# Substitutions in a nanobody against a tetracyclin repressor-like protein

The target is a bacterial tetracyclin repressor-like C-terminal domain-containing protein.

Target sequence: MNGVAFESEILERLLEKDSRYPEKAYVFLLLSLQRVIGRLPKPRHVRGTELALGCRDLALELYGPMARTVLEHWGIRETSAFGDLVFNLLEVGVLSKSEEDARADFDAVFDFAEVFERAARRRHPA

Starting nanobody, numbered sequentially along its chain: QVQLQESGGGLVQAGGSLRLSCAASGRLFKFFNKGWFRKAPGKEREFVAAIVAFDGSTYYADSVKGRFAFSRDNAKNTVYLQMNSLKPEDTAVYYCVAAISLHGFDTDEDEYNYWGQGTQVTVSS

The predicted pose of the binder on its target:
Amino acid sequence: MNGVAFESEILERLLEKDSRYPEKAYVFLLLSLQRVIGRLPKPRHVRGTELALGCRDLALELYGPMARTVLEHWGIRETSAFGDLVFNLLEVGVLSKSEEDARADFDAVFDFAEVFERAARRRHPA
Amino acid sequence: QVQLQESGGGLVQAGGSLRLSCAASGRLFKFFNKGWFRKAPGKEREFVAAIVAFDGSTYYADSVKGRFAFSRDNAKNTVYLQMNSLKPEDTAVYYCVAAISLHGFDTDEDEYNYWGQGTQVTVSS
């Protein structure tokens, strides 16, 4: 995420539209999308559920036991927040629109406490 | 918005080489899949090459495989198309394209939402 930032005009449009999420949340989502796409055996549409799981995996990889704390600092408290980020980026034209894009695909994909509490115990066993 | 500006086109003899450049504005360019399309007189636009943002993997149309090489310099927000062993049938306007989407890279022009103005490449026999 180092050295990655939105142009001021784009960031202003995002924040004017939706003040819940800072720039770093959007950068994290784009990194997650890039990682998911790169693991595909061939190019195809990435479903919202796949992206949400990709965000889970990247957060654990980058932040380990602090993953939940970092995401919540950015206003991301449940998987539907990833949908908010995606659709905000679609609206301002950063992401390409697709007929297959569905906001509901991001609803209840996983539970933050279950995933991040379990992972934290594994990495730092008491 | 991302703006793409091509350069490096021109006239070249068959068997010669050219290097196209595409400079981009915007700090998000590193996240974009990048590509080249071309439009020859009397033909539809066709896919030439793509580079995947994540790992820099490159893909080529069969007609240019082994002759063209696509590369990038993320520090300069620039991508390059090295065109070797040029043929008269490579004559076209070449367009730099970019997208960041829920799709991976694609050979369909409709999957790219940023387009340069194009640069003319003319290969004489």
């Amino acid at each position: 995420m180092n050295g990655v930032a939105f142009e001021s005009e784009i960031l202003e449009r995002l924040l004017e539209k939706d003040s819940r999420y800072p720039e770093k949340a959007y950068v994290f989502l784009l990194l997650s999308l890039q990682r998911v796409i790169g693991r595909l055996p061939k190019p195809r549409h990435v479903r919202g559920t796949e992206l949400a799981l990709g965000c889970r995996d990247l957060a654990l990889e980058l932040y380990g036991p602090m993953a939940r704390t970092v995401l919540e600092h950015w206003g991301i408290r449940e998987t539907s927040a990833f949908g908010d980020l995606v659709f905000n980026l679609l609206e301002v034209g950063v992401l390409s629109k697709s007929e297959e894009d569905a906001r509901a695909d991001f609803d209840a994909v996983f539970d933050f406490a279950e995933v991040f509490e379990r992972a934290a115990r594994r990495r730092h066993p008491a | 918005q991302v703006q793409l500006q091509e350069s490096g086109g021109g006239l070249v003899q068959a068997g010669g080489s050219l290097r196209l450049s595409c400079a981009a504005s915007g700090r998000l360019f590193k996240f974009f899949n990048k590509g080249w399309f071309r439009k020859a007189p009397g033909k539809e636009r066709e896919f030439v090459a793509a580079i995947v943002a994540f790992d820099g993997s490159t893909y080529y149309a069969d007609s240019v495989k082994g002759r063209f090489a696509f590369s990038r310099d993320n520090a300069k927000n620039t991508v390059y198309l090295q065109m070797n062993s040029l043929k008269p049938e490579d004559t076209a306007v070449y367009y730099c394209v970019a997208a960041i989407s829920l799709h991976g890279f694609d050979t369909d022009e409709d999957e790219y939402n940023y387009w340069g103005q194009g640069t003319q490449v003319t290969v004489s026999s």

All structures and effects described here are computer predictions, and none has been checked by experiment.

## I100F

What happens when the binder's I100, in the CDR3 loop, becomes an aromatic phenylalanine? I100F is predicted to bind worse than the starting design. Neither version can be placed reliably on the target, so there are no contacts to explain the difference. Isoleucine stays.

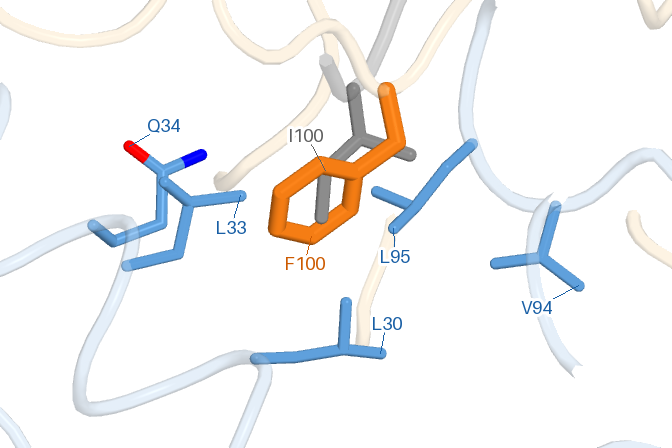
I100F is shown near the target's L30, L33, Q34, V94 and L95, with the old side chain in gray, the new one in orange and target residues in blue. Each close-up shows one of several predicted models, with close polar atoms joined by dashes; the description keeps to bonds found in a majority of the models.

## K30Q

Does it matter whether position 30 of the binder's CDR1 holds lysine or neutral glutamine? K30Q comes out ahead in the prediction and becomes the best design so far.

The nanobody now settles into a definite position, with the backbone of its Q30 hydrogen-bonded to the target's Q34. Since that bond does not need the glutamine side chain, the benefit may come from removing lysine's positive charge.

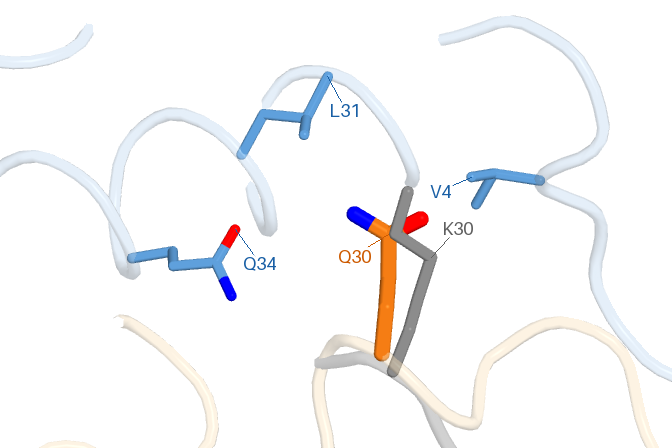
K30Q is shown with the target's V4, L31 and Q34.

## I100Q

With Q30 in place, how does a polar glutamine fare at binder position 100? The predicted effect of I100Q is strongly negative, and the substitution is dropped.

In the best design so far, I100 rests against the target's L30 and L95 and shares a backbone-to-backbone hydrogen bond with its S96. With glutamine, the binding arrangement becomes uncertain. A polar amide is a poor partner for two leucines, and since phenylalanine also fell short, this site probably favors a nonpolar side chain of isoleucine's size and shape.

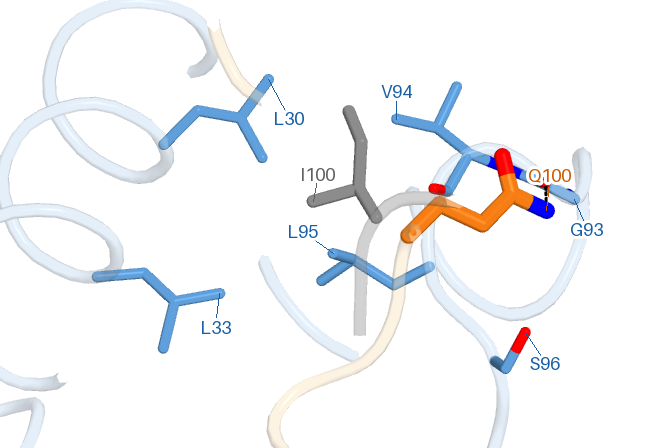
I100Q is shown among the target's L30, L33, G93, V94, L95 and S96.

## F31I

What if the binder's F31, in CDR1, trades its ring for a branched aliphatic side chain? F31I is predicted to diminish binding, so phenylalanine is retained.

The ring lies against the target's V4, L30, L31 and Q34, a mostly nonpolar patch. With isoleucine, the model no longer finds a dependable placement for the binder. Both residues are hydrophobic, which suggests that the ring's breadth is what lets it span the patch.

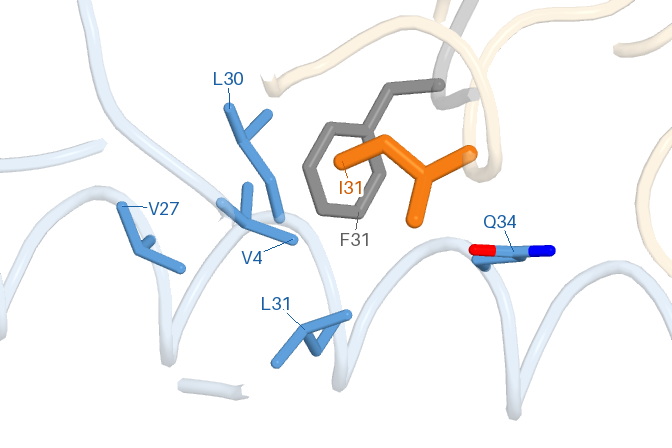
F31I is shown beside the target's V4, V27, L30, L31 and Q34.

## F105G

What comes of removing the side chain of the binder's F105, in CDR3? F105G leaves predicted binding about the same and is not adopted.

Phenylalanine leans on the target's P43, which glycine only grazes. Meanwhile the binder's S101 gains contact with the target's S96, and the binder's H103 with the target's R44. These gains may offset the loss, or the ring may contribute little to begin with.

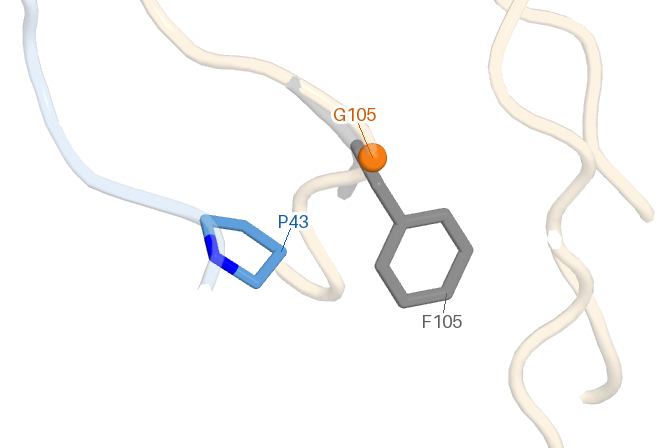
F105G is shown next to the target's P43.

## H103R and E111K

How does the binder respond to two CDR3 substitutions that both shift its charge toward positive? Together, H103R and E111K are predicted to boost binding, and both enter the best design so far.

Like the histidine before it, R103 sits against the target's H45, but it also forms a salt bridge with the target's E100. Binder position 111 keeps its backbone hydrogen bond to the target's S96, and the binder's L102 gains contact with the target's V46. The salt bridge is a plausible contributor, but this design cannot divide the credit between the two substitutions.

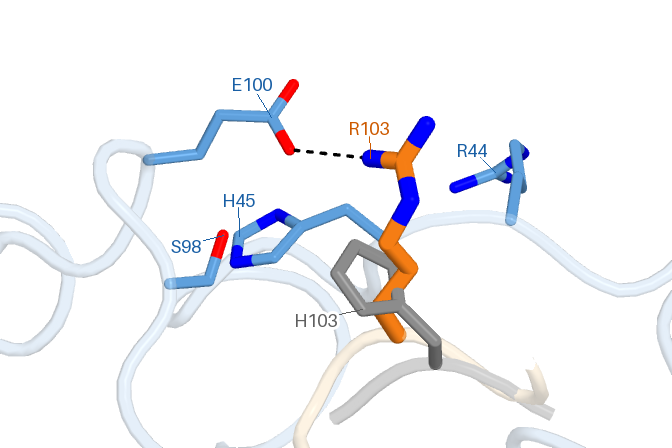
H103R is shown with the target's R44, H45, S98 and E100.

## Y59H

Can histidine stand in for the binder's Y59, in CDR2? Y59H comes out far behind in the prediction, and tyrosine remains.

Y59 only brushes the target's P43, yet with histidine the complex has no trustworthy arrangement. So light a contact does not explain so large an effect. Tyrosine may help support the binder's own loops.

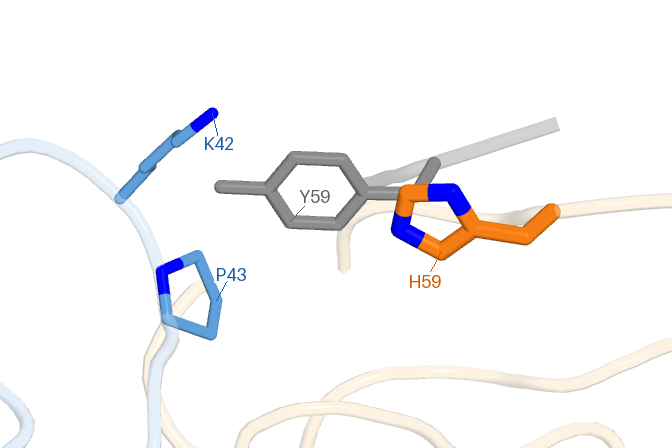
Y59H is shown near the target's K42 and P43.

## F54A

What follows when the binder's F54, also in CDR2, shrinks to alanine? F54A is predicted to bind far better and is carried forward.

Phenylalanine lies against Q34 and G38 of a target helix, whereas alanine meets Q34 and I37. The gain comes even though the binder's L102 loses its packing against the target's H45 and V46. A likely reading is that the ring crowds the helix, while a methyl group lets the loop sit more comfortably against it.

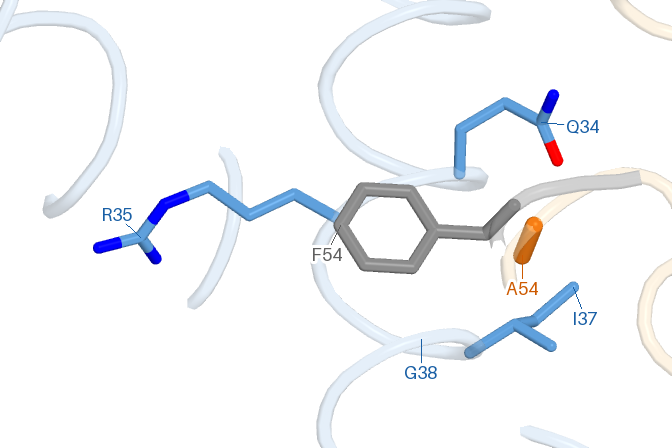
F54A is shown alongside the target's Q34, R35, I37 and G38.

## Y112T

How does a small threonine compare with the binder's Y112, late in CDR3? Y112T is predicted to diminish binding sharply, so it is set aside.

Tyrosine makes only a glancing contact with the target's S96, and threonine has no consistent partner on the target. That difference hardly accounts for the outcome. The ring may instead help hold CDR3 in shape.

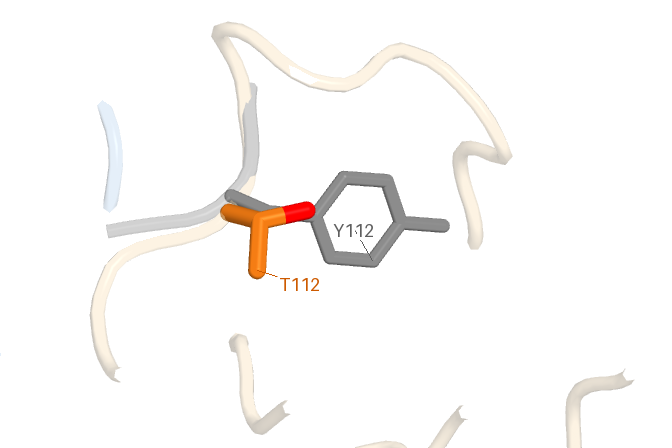
Y112T is shown with no target residue close enough to be drawn.

## Q30V

What does nonpolar valine do in place of the binder's Q30? The predicted effect of Q30V is roughly neutral, and glutamine stays.

The backbone hydrogen bond to the target's Q34 persists, as it can with a different side chain. The binder's L28 and I100 gain contact with the target's A5 and L30, respectively, and its Y114 hydrogen-bonds to the backbone of the target's G93. These additions bring no clear net benefit.

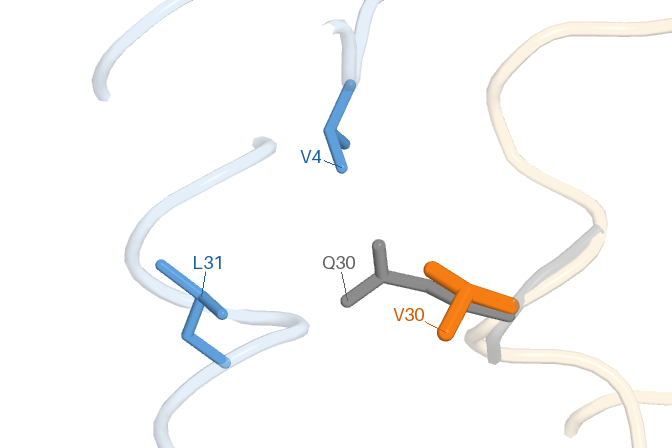
Q30V is shown with the target's V4 and L31.

## R27L

What if the binder's R27, in CDR1, gives way to leucine? R27L is predicted to bind much worse than the best design so far, which keeps its arginine.

Arginine touches the target's A5, while leucine touches both A5 and E7, so no lost contact explains the result. Arginine's positive charge may suit the neighborhood of the acidic E7, although no salt bridge is seen.

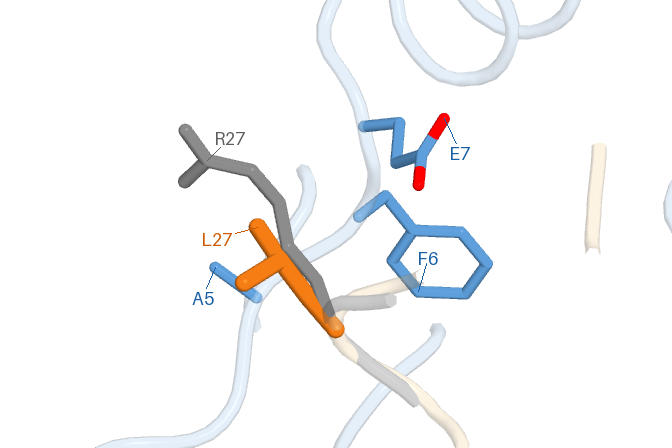
R27L is shown beside the target's A5, F6 and E7.

## R103W

How does tryptophan's large ring system fare at binder position 103? R103W comes out well behind in the prediction and is discarded.

Tryptophan keeps the contact with the target's H45 but cannot form arginine's salt bridge to E100. The binder's S101 also loses contact with the target's S96, while its Y114 gains a hydrogen bond to the backbone of the target's G93. The missing charge pair is a likely cause, perhaps compounded by bulk.

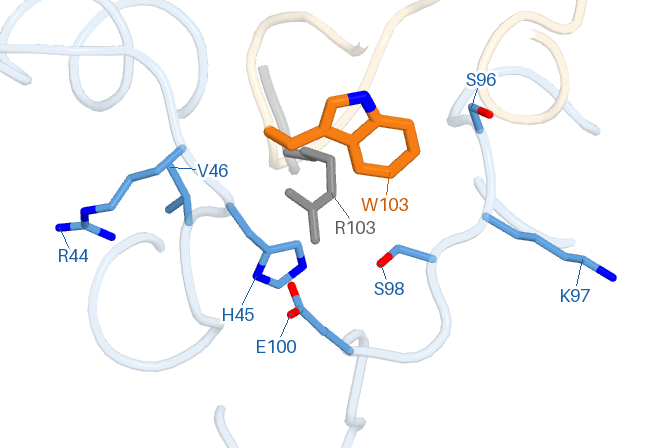
R103W is shown among the target's R44, H45, V46, S96, K97, S98 and E100.

## G104P

What happens when the binder's flexible G104, in CDR3, becomes a rigid proline? The predicted effect of G104P is positive, making this the best design so far.

Glycine scarcely reaches the target's I37 and R44, whereas proline's ring nestles against both. The binder's R27 and S57 gain contact with the target's F6 and P43, respectively, and its S101 hydrogen-bonds to the backbone of the target's S96. The binder's Y59 loses its contact with P43. Proline probably fills a small gap and may also steady the loop.

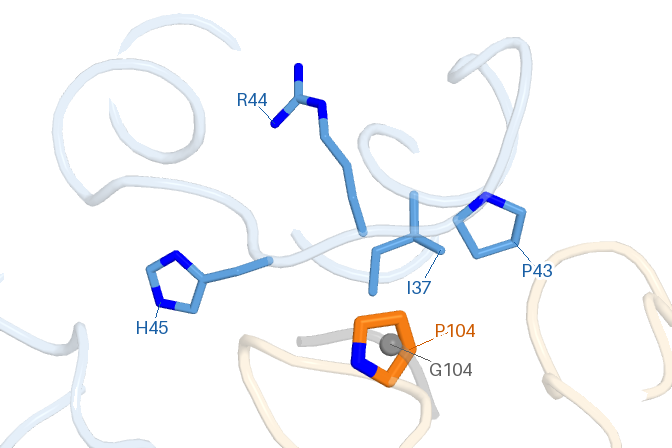
G104P is shown with the target's I37, P43, R44 and H45.

## Q30W

What does a bulky tryptophan do at binder position 30? Q30W is predicted to bind about as well as the best design so far, and glutamine is kept.

Both side chains only skim the target's V4 and Q34. The binder's R27 gains a backbone-to-backbone hydrogen bond with the target's A5 and loses contact with F6, while the binder's L28 gains contact with A5. Three very different uncharged residues now perform alike here, consistent with K30Q having helped by removing lysine.

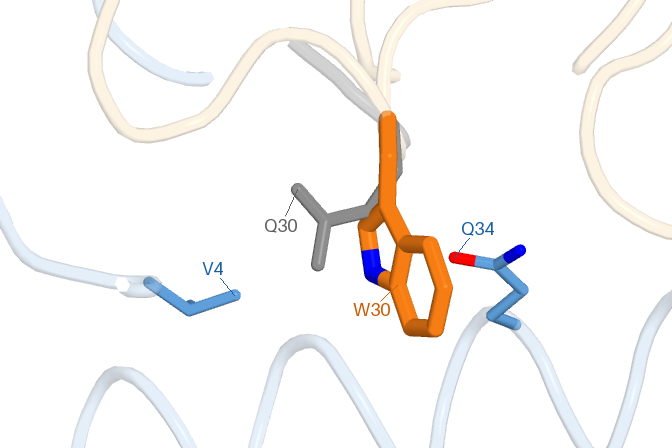
Q30W is shown near the target's V4 and Q34.

## R103F

And how does phenylalanine compare with the binder's R103? R103F is predicted to bind worse, so arginine stays.

The ring lies against the target's R44 and H45, but the salt bridge to E100 is gone. The binder's L102 also exchanges contact with the target's D101 for contact with H45. Both aromatic replacements keep H45, lose the charge pair and fall behind, which suggests that the salt bridge matters more than extra ring contact.

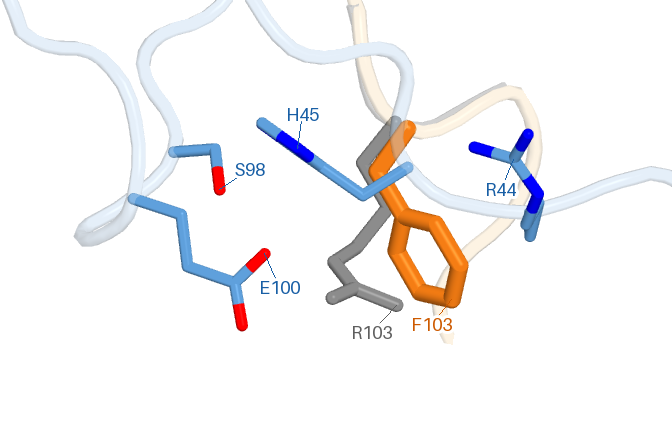
R103F is shown with the target's R44, H45, S98 and E100.

## The final design

The best design overall carries K30Q, F54A, H103R, G104P and E111K. It is predicted to bind far better than the starting nanobody, with a confidently modelled interface.

Final sequence: QVQLQESGGGLVQAGGSLRLSCAASGRLFQFFNKGWFRKAPGKEREFVAAIVAADGSTYYADSVKGRFAFSRDNAKNTVYLQMNSLKPEDTAVYYCVAAISLRPFDTDEDKYNYWGQGTQVTVSS

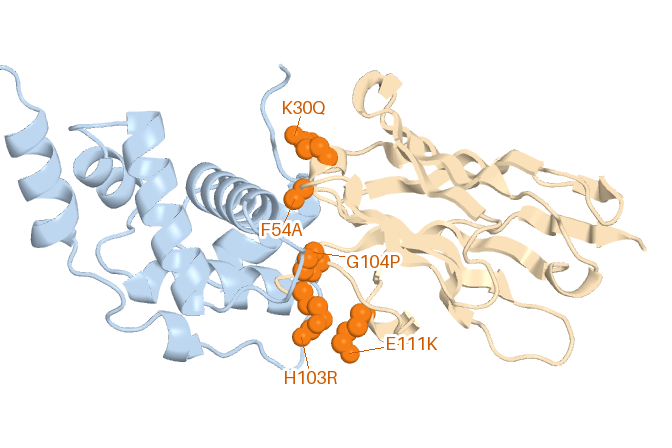
The whole final complex is shown with the target in pale blue, the binder in pale orange and the side chains that differ from the start as orange spheres.

## What this target wants from a binder

The predictions favor well-fitted nonpolar side chains against the target's helix from L30 to I37. On the binder, that means an aromatic F31 across the target's L30 and L31, a small A54 by Q34 and I37, and P104 against I37 and R44. The binder's L28 and L102 add contacts with the target's L30 and L33, respectively, though neither was varied.

Along the target's loops, the predictions favor an aliphatic I100 against L95 and a positive R103 paired with the target's E100. Hydrogen bonds involving the backbone tie the binder's I100, S101 and K111 to the target's S96, its L102 to V46, and its N113 to G93. K111 was never tested alone, so its own value is unknown. Near the target's N-terminus, arginine is preferred at binder position 27.

Binder position 30 accepts varied uncharged residues, and position 105 tolerates losing its ring. The predictions argue against lysine at 30, isoleucine at 31, a bulky ring at 54, glutamine or phenylalanine at 100, and aromatic replacements at 103. They also favor keeping the binder's Y59 and Y112, whose replacement is costly despite how little they touch the target.